# Mutating a minibinder against nitrite reductase

The target is nitrite reductase (NO-forming) from Cytophagales, possibly a single domain of it.

Target sequence: MKFKQYWTHGRMLYKKHCIGCHQNDGSGLAQLIPPLAGADFLENRERVVCVIKHGQQGEVVVNGITYNGVMPASPQLQALDIAEIATYILNSWGNEGGFLGVQEAEAMLKNCKEKE

Starting binder sequence: PAKEILRSLKRKLVNKFDEFLNNPTEDSFDDFLQAATDLHDYAFDVAAAIGGAAATRLKDSVTDMFTPVFRAILNGDLEKARKILASDKQ

This is the structural model for those sequences.
């Protein structure tokens, strides 16, 4: 029950907050916005959590392709929101990353280094 | 017409949650989750068609309902979840 609830609510949050750039199918936008579907970046679950909360600047390599755009922060999202979004991303479009619970997300957020 | 469909989907959502409360199985919970998905997706389809501030308000209204509902369910406070679902915010 918990996984399905996280995935379902995570999908709702993804469609509200993330779909405008990463698209409904997680494909991103060539050269500008990295994909989430099949992305090797998802292997680093802590970084996924931190990027959702704090955004991303600088170069990032996803599936061998370098991206250097800016992903805006989402400071309004709480640890549970991020856990749900990450669970949706990690387990959609053929991805099989597994459940990411709120306690894991809370711990990961404490380790994010990009606070100003 | 969109209002009537949204109202009907909301009624189905509440009914499916009540079925879950009466018979808490994985199947009844799945039915509730599907009803939630149907309402959310339809509201977002309507928002895409109308655009502008009205679209934002509609999407926010649905999100602002579901976030506390799902939090209440996770905390085991099913009565709180039911109360939020039944509130007339349309």
């Amino acid at each position: 029950m918990k996984f399905k609830q996280y995935w379902t609510h995570g999908r709702m949050l993804y469609k509200k907050h993330c779909i405008g750039c990463h698209q409904n199918d997680g494909s991103g936008l060539a050269q500008l916005i990295p994909p989430l579907a099949g992305a090797d970046f998802l292997e680093n679950r802590e970084r996924v959590v931190c990027v959702i909360k704090h955004g991303q600047q600088g170069e990032v390599v996803v599936n061998g392709i370098t991206y250097n755009g800016v992903m805006p922060a989402s400071p309004q999202l709480q640890a549970l929101d991020i856990a749900e979004i990450a669970t949706y991303i990690l387990n959609s479009w053929g991805n099989e990353g597994g459940f990411l619970g709120v306690q894991e997300a809370e711990a990961m957020l404490k380790n994010c280094k990009e606070k100003e | 017409p969109a209002k009537e469909i949204l109202r009907s989907l909301k009624r189905k959502l509440v009914n499916k949650f009540d079925e879950f409360l009466n018979n808490p199985t994985e199947d009844s919970f799945d039915d509730f989750l599907q009803a939630a998905t149907d309402l959310h997706d339809y509201a977002f389809d309507v928002a895409a068609a109308i655009g502008g501030a009205a679209a934002t308000r509609l999407k926010d209204s649905v999100t602002d309902m579901f976030t506390p509902v799902f939090r209440a369910i996770l905390n085991g406070d099913l009565e709180k979840a039911r109360k939020i679902l039944a509130s007339d915010k349309q």

All structures and effects here are computed rather than measured, each effect by comparing predicted interfaces.

1. How does N75D, in binder helix 3, compare with the starting design, our first reference? It ranks far lower. Asn75 has no lasting contact with the target, and the mutant cannot be placed on the target with confidence, so contacts do not explain the drop. One possibility is that the new negative charge is unwelcome near the target's Asp81, which pairs with binder Arg71 a turn away.

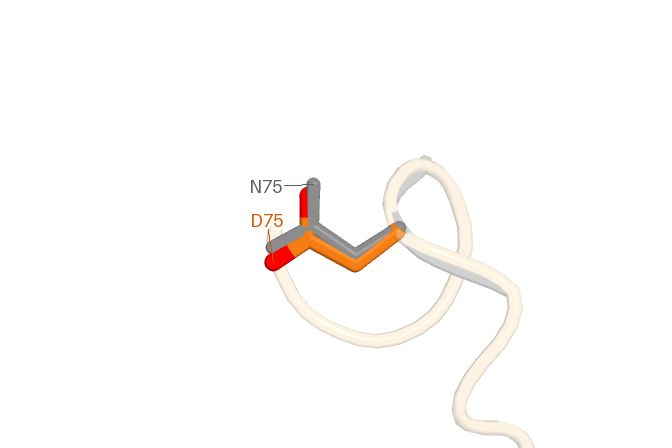
N75D overlaid on the reference pose, with the old side chain gray and the new one orange; target residues, blue in the close-ups, are too distant to appear here. Throughout, dashed lines are the polar contacts of just the one model drawn; the text goes by what most predictions agree on, which may be fewer bonds.

2. What does K59A, also in helix 3, do to predicted affinity? It is expected to enhance it, and this mutant becomes the reference. Neither Lys59 nor Ala59 holds on to the target, but the target's Lys16 changes its salt-bridge partner from binder Asp60 to Asp64. Removing a positive charge may make this stretch of helix a better neighbor for that lysine.

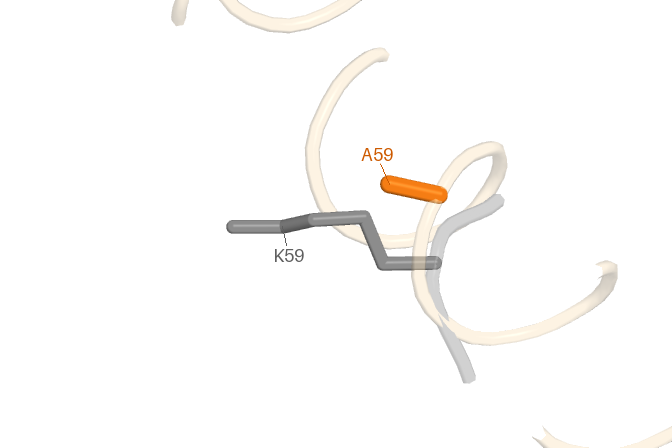
K59A, with no target residue near enough to show.

3. Does E26S, in helix 2, change the ranking? Not appreciably, so Glu26 stays. The glutamate grazes the target's Met1, while the serine grazes its Lys4. A salt bridge from binder Arg71 to target Glu84 also disappears, which suggests that this pairing is dispensable.

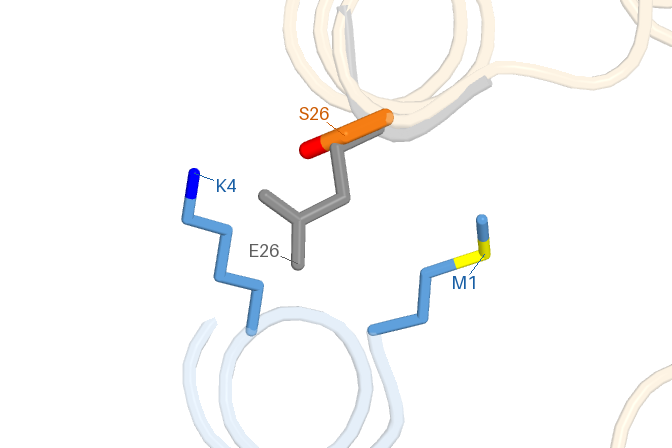
E26S beside target Met1 and Lys4.

4. What follows from F20L/T37W/H40N, spanning helices 1 and 2? The mutant ranks lower and is set aside. Leu20 gives up the packing of Phe20 against target Met1, and Asn40 keeps the contact of His40 with target Met12 but not with Lys15. Where Thr37 only brushes the target, Trp37 lies against its Trp7 and Arg11, while binder Asp60 and Thr63 gain contacts with target Lys16 and Met12, respectively. New contacts evidently need not improve a design, though no single mutation can be blamed.

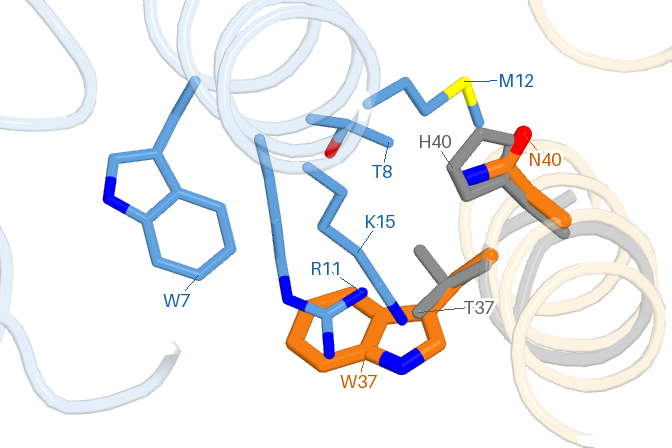
T37W and H40N with target Trp7, Thr8, Arg11, Met12 and Lys15.

5. How does the binder respond to F44L in helix 2? The mutation is predicted to be harmless, but offers no gain and is not kept. Phe44 rests against the target's Lys15 and Lys16, whereas leucine reaches only Lys15. A smaller hydrophobic group seems enough to cover the hydrocarbon part of that lysine.

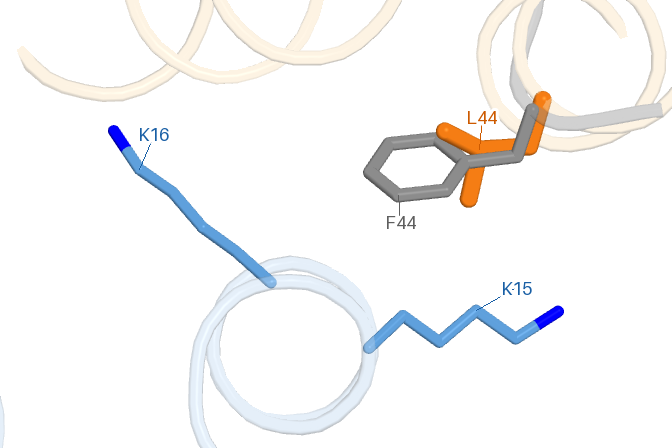
F44L next to target Lys15 and Lys16.

6. What is the effect of T25M/L33W/R71L, in a loop, helix 2 and helix 3? It is predicted to be very harmful, and no reliable binding pose emerges. In the reference, Thr25 skims target Met1, and Leu33 fits against target Lys4, Gln5 and Thr8. Arg71 hydrogen-bonds to the target's His9, leans on Leu80 and forms salt bridges with Asp81 and Glu84. Tryptophan may be too bulky at 33, and leucine cannot supply the polar bonds at 71, but these explanations cannot be separated.

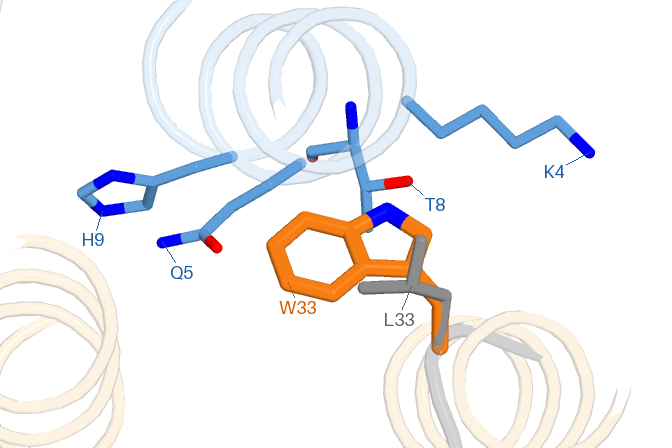
L33W overlaid on the reference pose, with target Lys4, Gln5, Thr8 and His9.

7. Where does D41A, in helix 2, rank? It ranks lower than the reference, so Asp41 is retained. The aspartate forms salt bridges with the target's Arg11 and Lys15, while alanine scarcely reaches Lys15. Binder Arg71 also loses target Glu84, but that happens without cost in mutant 3. The likelier cause is therefore the missing negative charge opposite this basic patch.

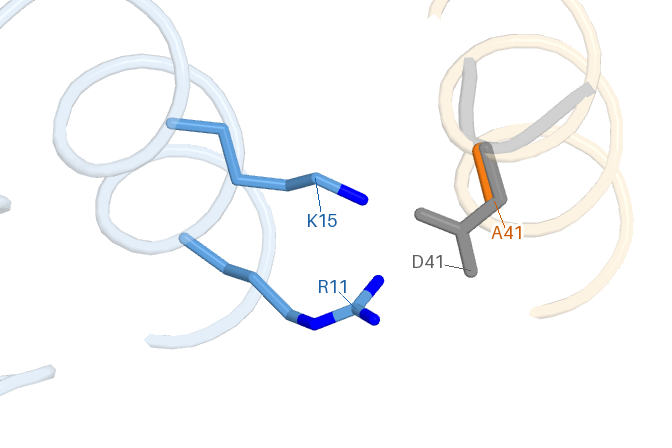
D41A facing target Arg11 and Lys15.

8. How does L13A/N23D/D60S fare, with changes in helix 1, the following loop and helix 3? It ranks higher and becomes the reference. Positions 13 and 23 make no persistent target contact before or after, and Ser60, like Asp60, only brushes target Lys16. Binder Leu33 even loses its packing against target Gln5. The contacts do not account for the gain, and the credit belongs to the set as a whole.

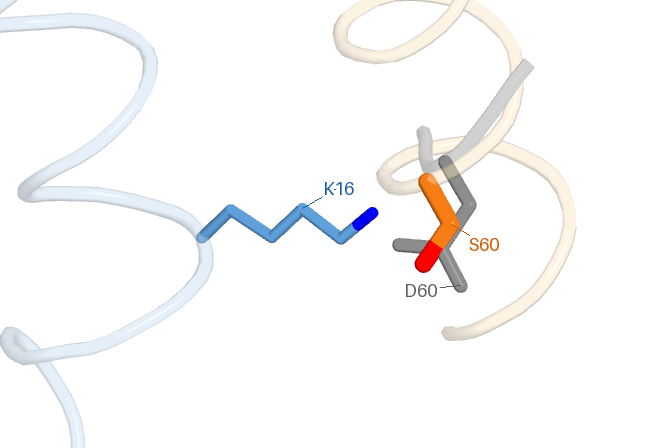
D60S near target Lys16.

9. What should we expect of E26P/D30P/A36R, all in helix 2? It is expected to reduce affinity sharply, and the mutant's position on the target is uncertain. In the current reference, Glu26 and Asp30 form salt bridges with target Lys4, and Ala36 lies just within reach of target Met12. The prolines remove those charges and may distort the helix, since proline lacks a backbone amide hydrogen. Arginine may also crowd the space beside Met12. Any of these could contribute, and none of the mutations is kept.

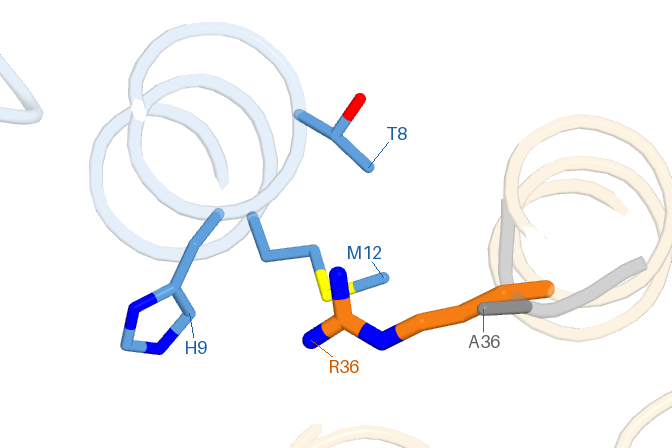
A36R overlaid on the reference pose, with target Thr8, His9 and Met12.

10. Does A55G, in helix 3, make a difference? The mutant ranks about level with the reference, which stands. Neither residue has a steady partner on the target. Glycine generally favors a helix less than alanine does, but no such cost shows here.

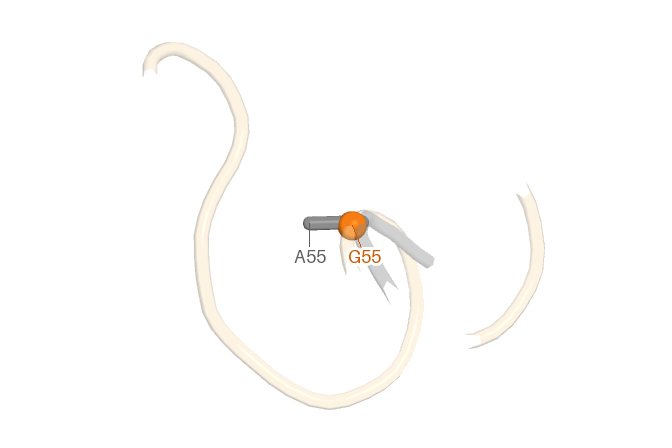
A55G, with no target residue in range.

11. What comes of N15D in helix 1? Predicted affinity is essentially unchanged, and Asn15 stays. Neither the amide nor the acid engages the target. The same substitution ranks far lower at position 75, so the effect of an added charge appears to depend on where it sits.

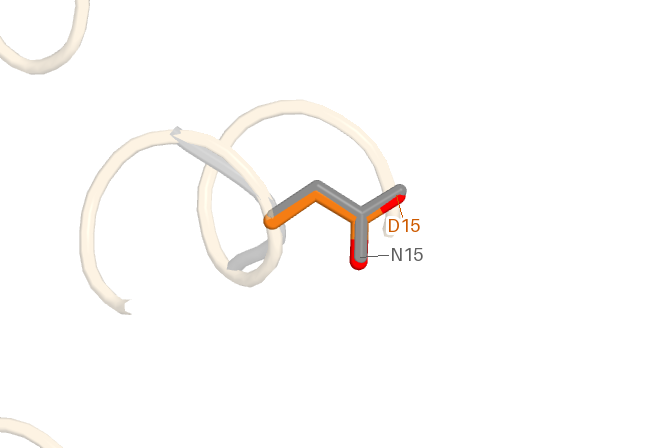
N15D, with no target residue close enough to draw.

12. How does S60N, in helix 3, compare with the reference? It ranks about the same and is not adopted. Asparagine settles against target Lys16, which serine only grazes, while binder Phe20 loses touch with target Met1. The changes may offset each other, or both may matter little.

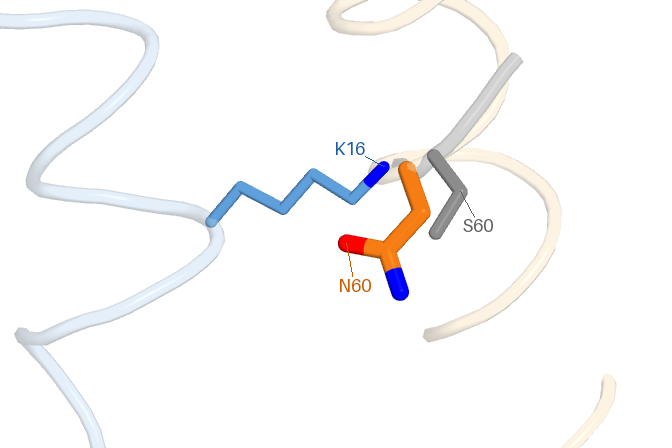
S60N alongside target Lys16.

13. What does P1S do at the binder's N-terminus? It is predicted to be helpful, and the mutant takes over as the reference. Neither proline nor serine makes a stable target contact from this loop, so the contacts offer no explanation. An indirect effect on the start of helix 1 is conceivable.

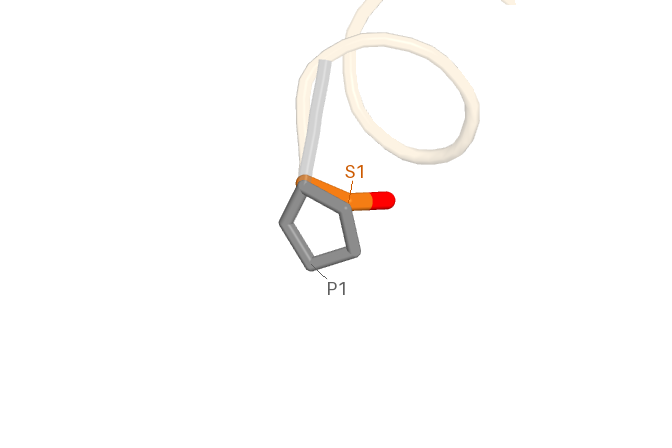
P1S, with no target residue nearby to show.

14. What happens with S8A/R11Q/F66L, in helices 1 and 3? The combination is predicted to be neutral and is not carried forward. Binder positions 8 and 11 have no regular target partners in either form. Leu66 nestles against target Met12 as Phe66 does, suggesting that this contact can do without an aromatic ring, at least alongside the other mutations.

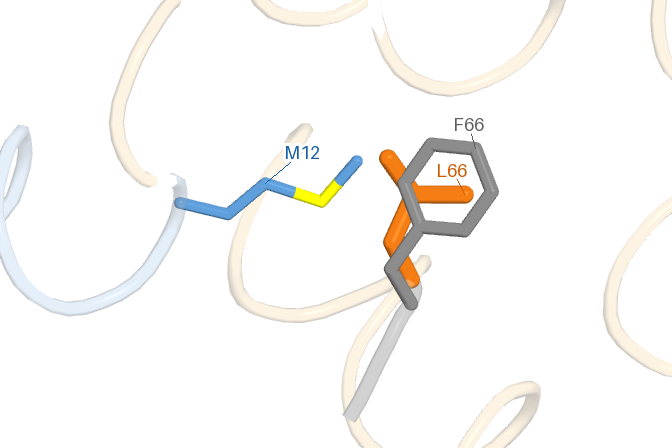
F66L against target Met12.

15. How does H40W, in helix 2, affect the design? The mutant ranks far lower, so His40 remains. Tryptophan still contacts the target's Met12 and Lys15, but binder Phe44 comes away from target Lys16. That contact also vanishes harmlessly in mutant 5, so its loss is unlikely to be the whole story. The larger ring may fit poorly between the helices, or may lack a polar feature that histidine offers.

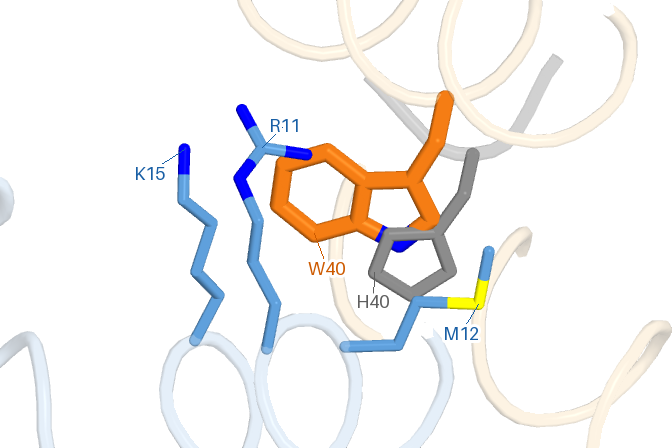
H40W among target Arg11, Met12 and Lys15.

16. Where does A49V, late in helix 2, leave the ranking? It leaves it about where it was, and the reference is unchanged. Neither alanine nor valine maintains contact with the target, and the binder seems to have room for the branched side chain.

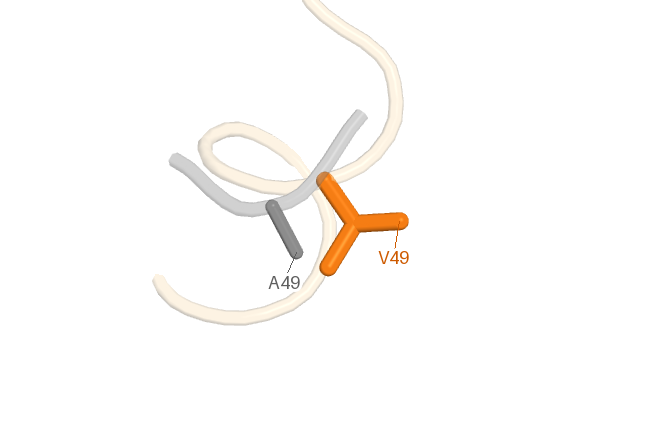
A49V, with no target residue within drawing distance.

17. What is the result of H40N/T63D/T67L, across helices 2 and 3? A large reduction in affinity is predicted, and the mutant is dropped. Asn40 again keeps target Met12 and loses Lys15, while Asp63 lies against target Lys16 as Thr63 does. Leu67 still touches target His9 but lacks the hydroxyl through which threonine can hydrogen-bond to it. Binder Arg71 also loses its hydrogen bond to His9, and Phe44 its contact with Lys16. Depriving His9 of polar partners is a plausible cause, although H40N also appears in the lower-ranking mutant 4 and no mutation is isolated here.

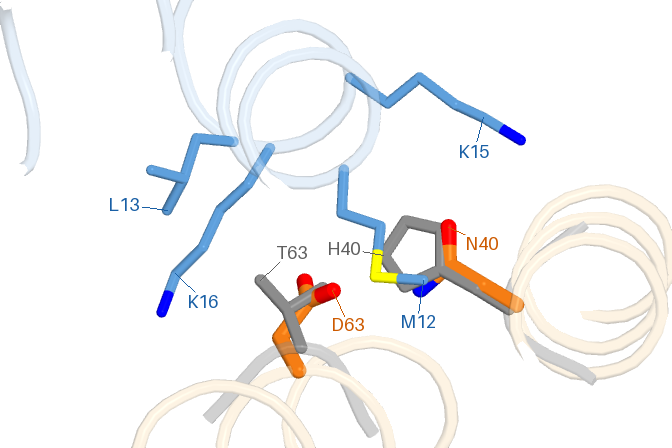
H40N and T63D with target Met12, Leu13, Lys15 and Lys16.

18. How does N22D/L39Y/A49V, in helices 1 and 2, perform? It is predicted to be harmless but no better, so it is not kept. None of these positions engages the target consistently, before or after. The result agrees with A49V alone and suggests that the added acid and the larger ring are tolerated together.

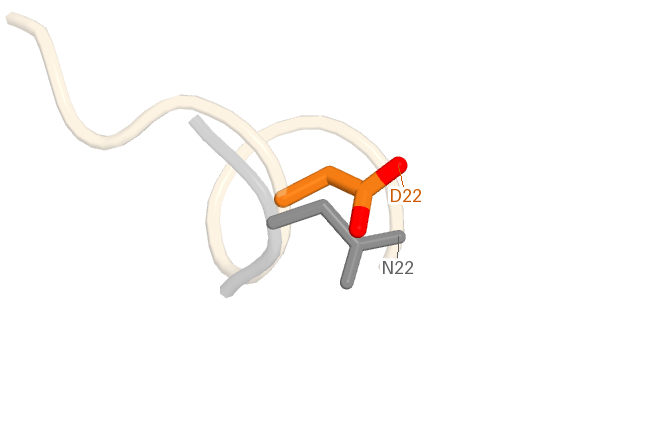
N22D, with no target residue close enough to include.

19. Does E79D, in helix 4, alter predicted affinity? Little or no change is expected, and Glu79 stays. The mutation shortens the side chain while preserving its charge, and neither version makes a lasting contact with the target.

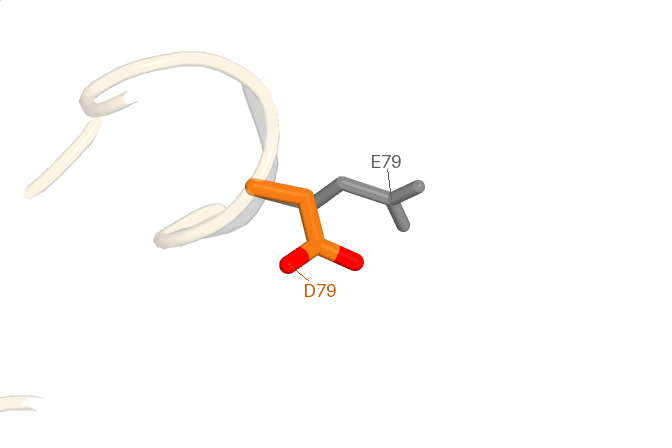
E79D, with no target residue near enough to appear.

The best design is mutant 13, which carries P1S/L13A/N23D/K59A/D60S. It ranks far higher than the starting design, and its interface is predicted with confidence.

Final binder sequence: SAKEILRSLKRKAVNKFDEFLNDPTEDSFDDFLQAATDLHDYAFDVAAAIGGAAATRLASSVTDMFTPVFRAILNGDLEKARKILASDKQ

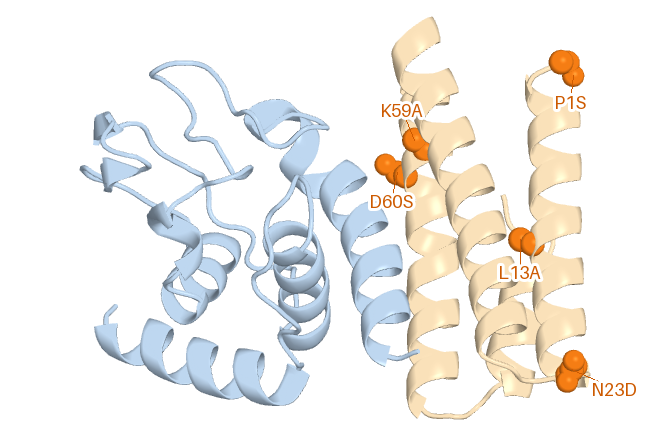
The final complex, with the target pale blue, the binder pale orange and the side chains that differ from the start as orange spheres.

The predictions favor a binder that lays helices 2 and 3 along the target helix running from Lys4 to Lys16. Hydrophobic side chains supply much of the packing: binder Phe20 and Phe29 at target Met1, Leu33 at Lys4 and Thr8, Phe70 at Gln5, His9 and Met12, Ile73 at Gln5, and Leu74 at Gln5, Tyr6 and Leu80. None of these is tested alone. At binder positions 44 and 66, leucine appears to serve about as well as phenylalanine.

Around this packing, the favored designs set acids against the target's basic residues: binder Asp30 with Lys4, Asp64 with Lys16, and Asp41, the best supported, with Arg11 and Lys15. They keep histidine at 40, and they offer target His9 hydrogen bonds from Thr67 and Arg71, with the arginine also reaching target Asp81 and Glu84.

The predictions disfavor aspartate at 75, tryptophan at 40 and alanine at 41. They also disfavor combinations that put asparagine at 40, add prolines or bulk to the contact face of helix 2, or replace the polar side chains at 67 or 71 with leucine. All the predicted gains come from positions with little or no target contact, so the favored course is to preserve the binding face and vary the residues outside it.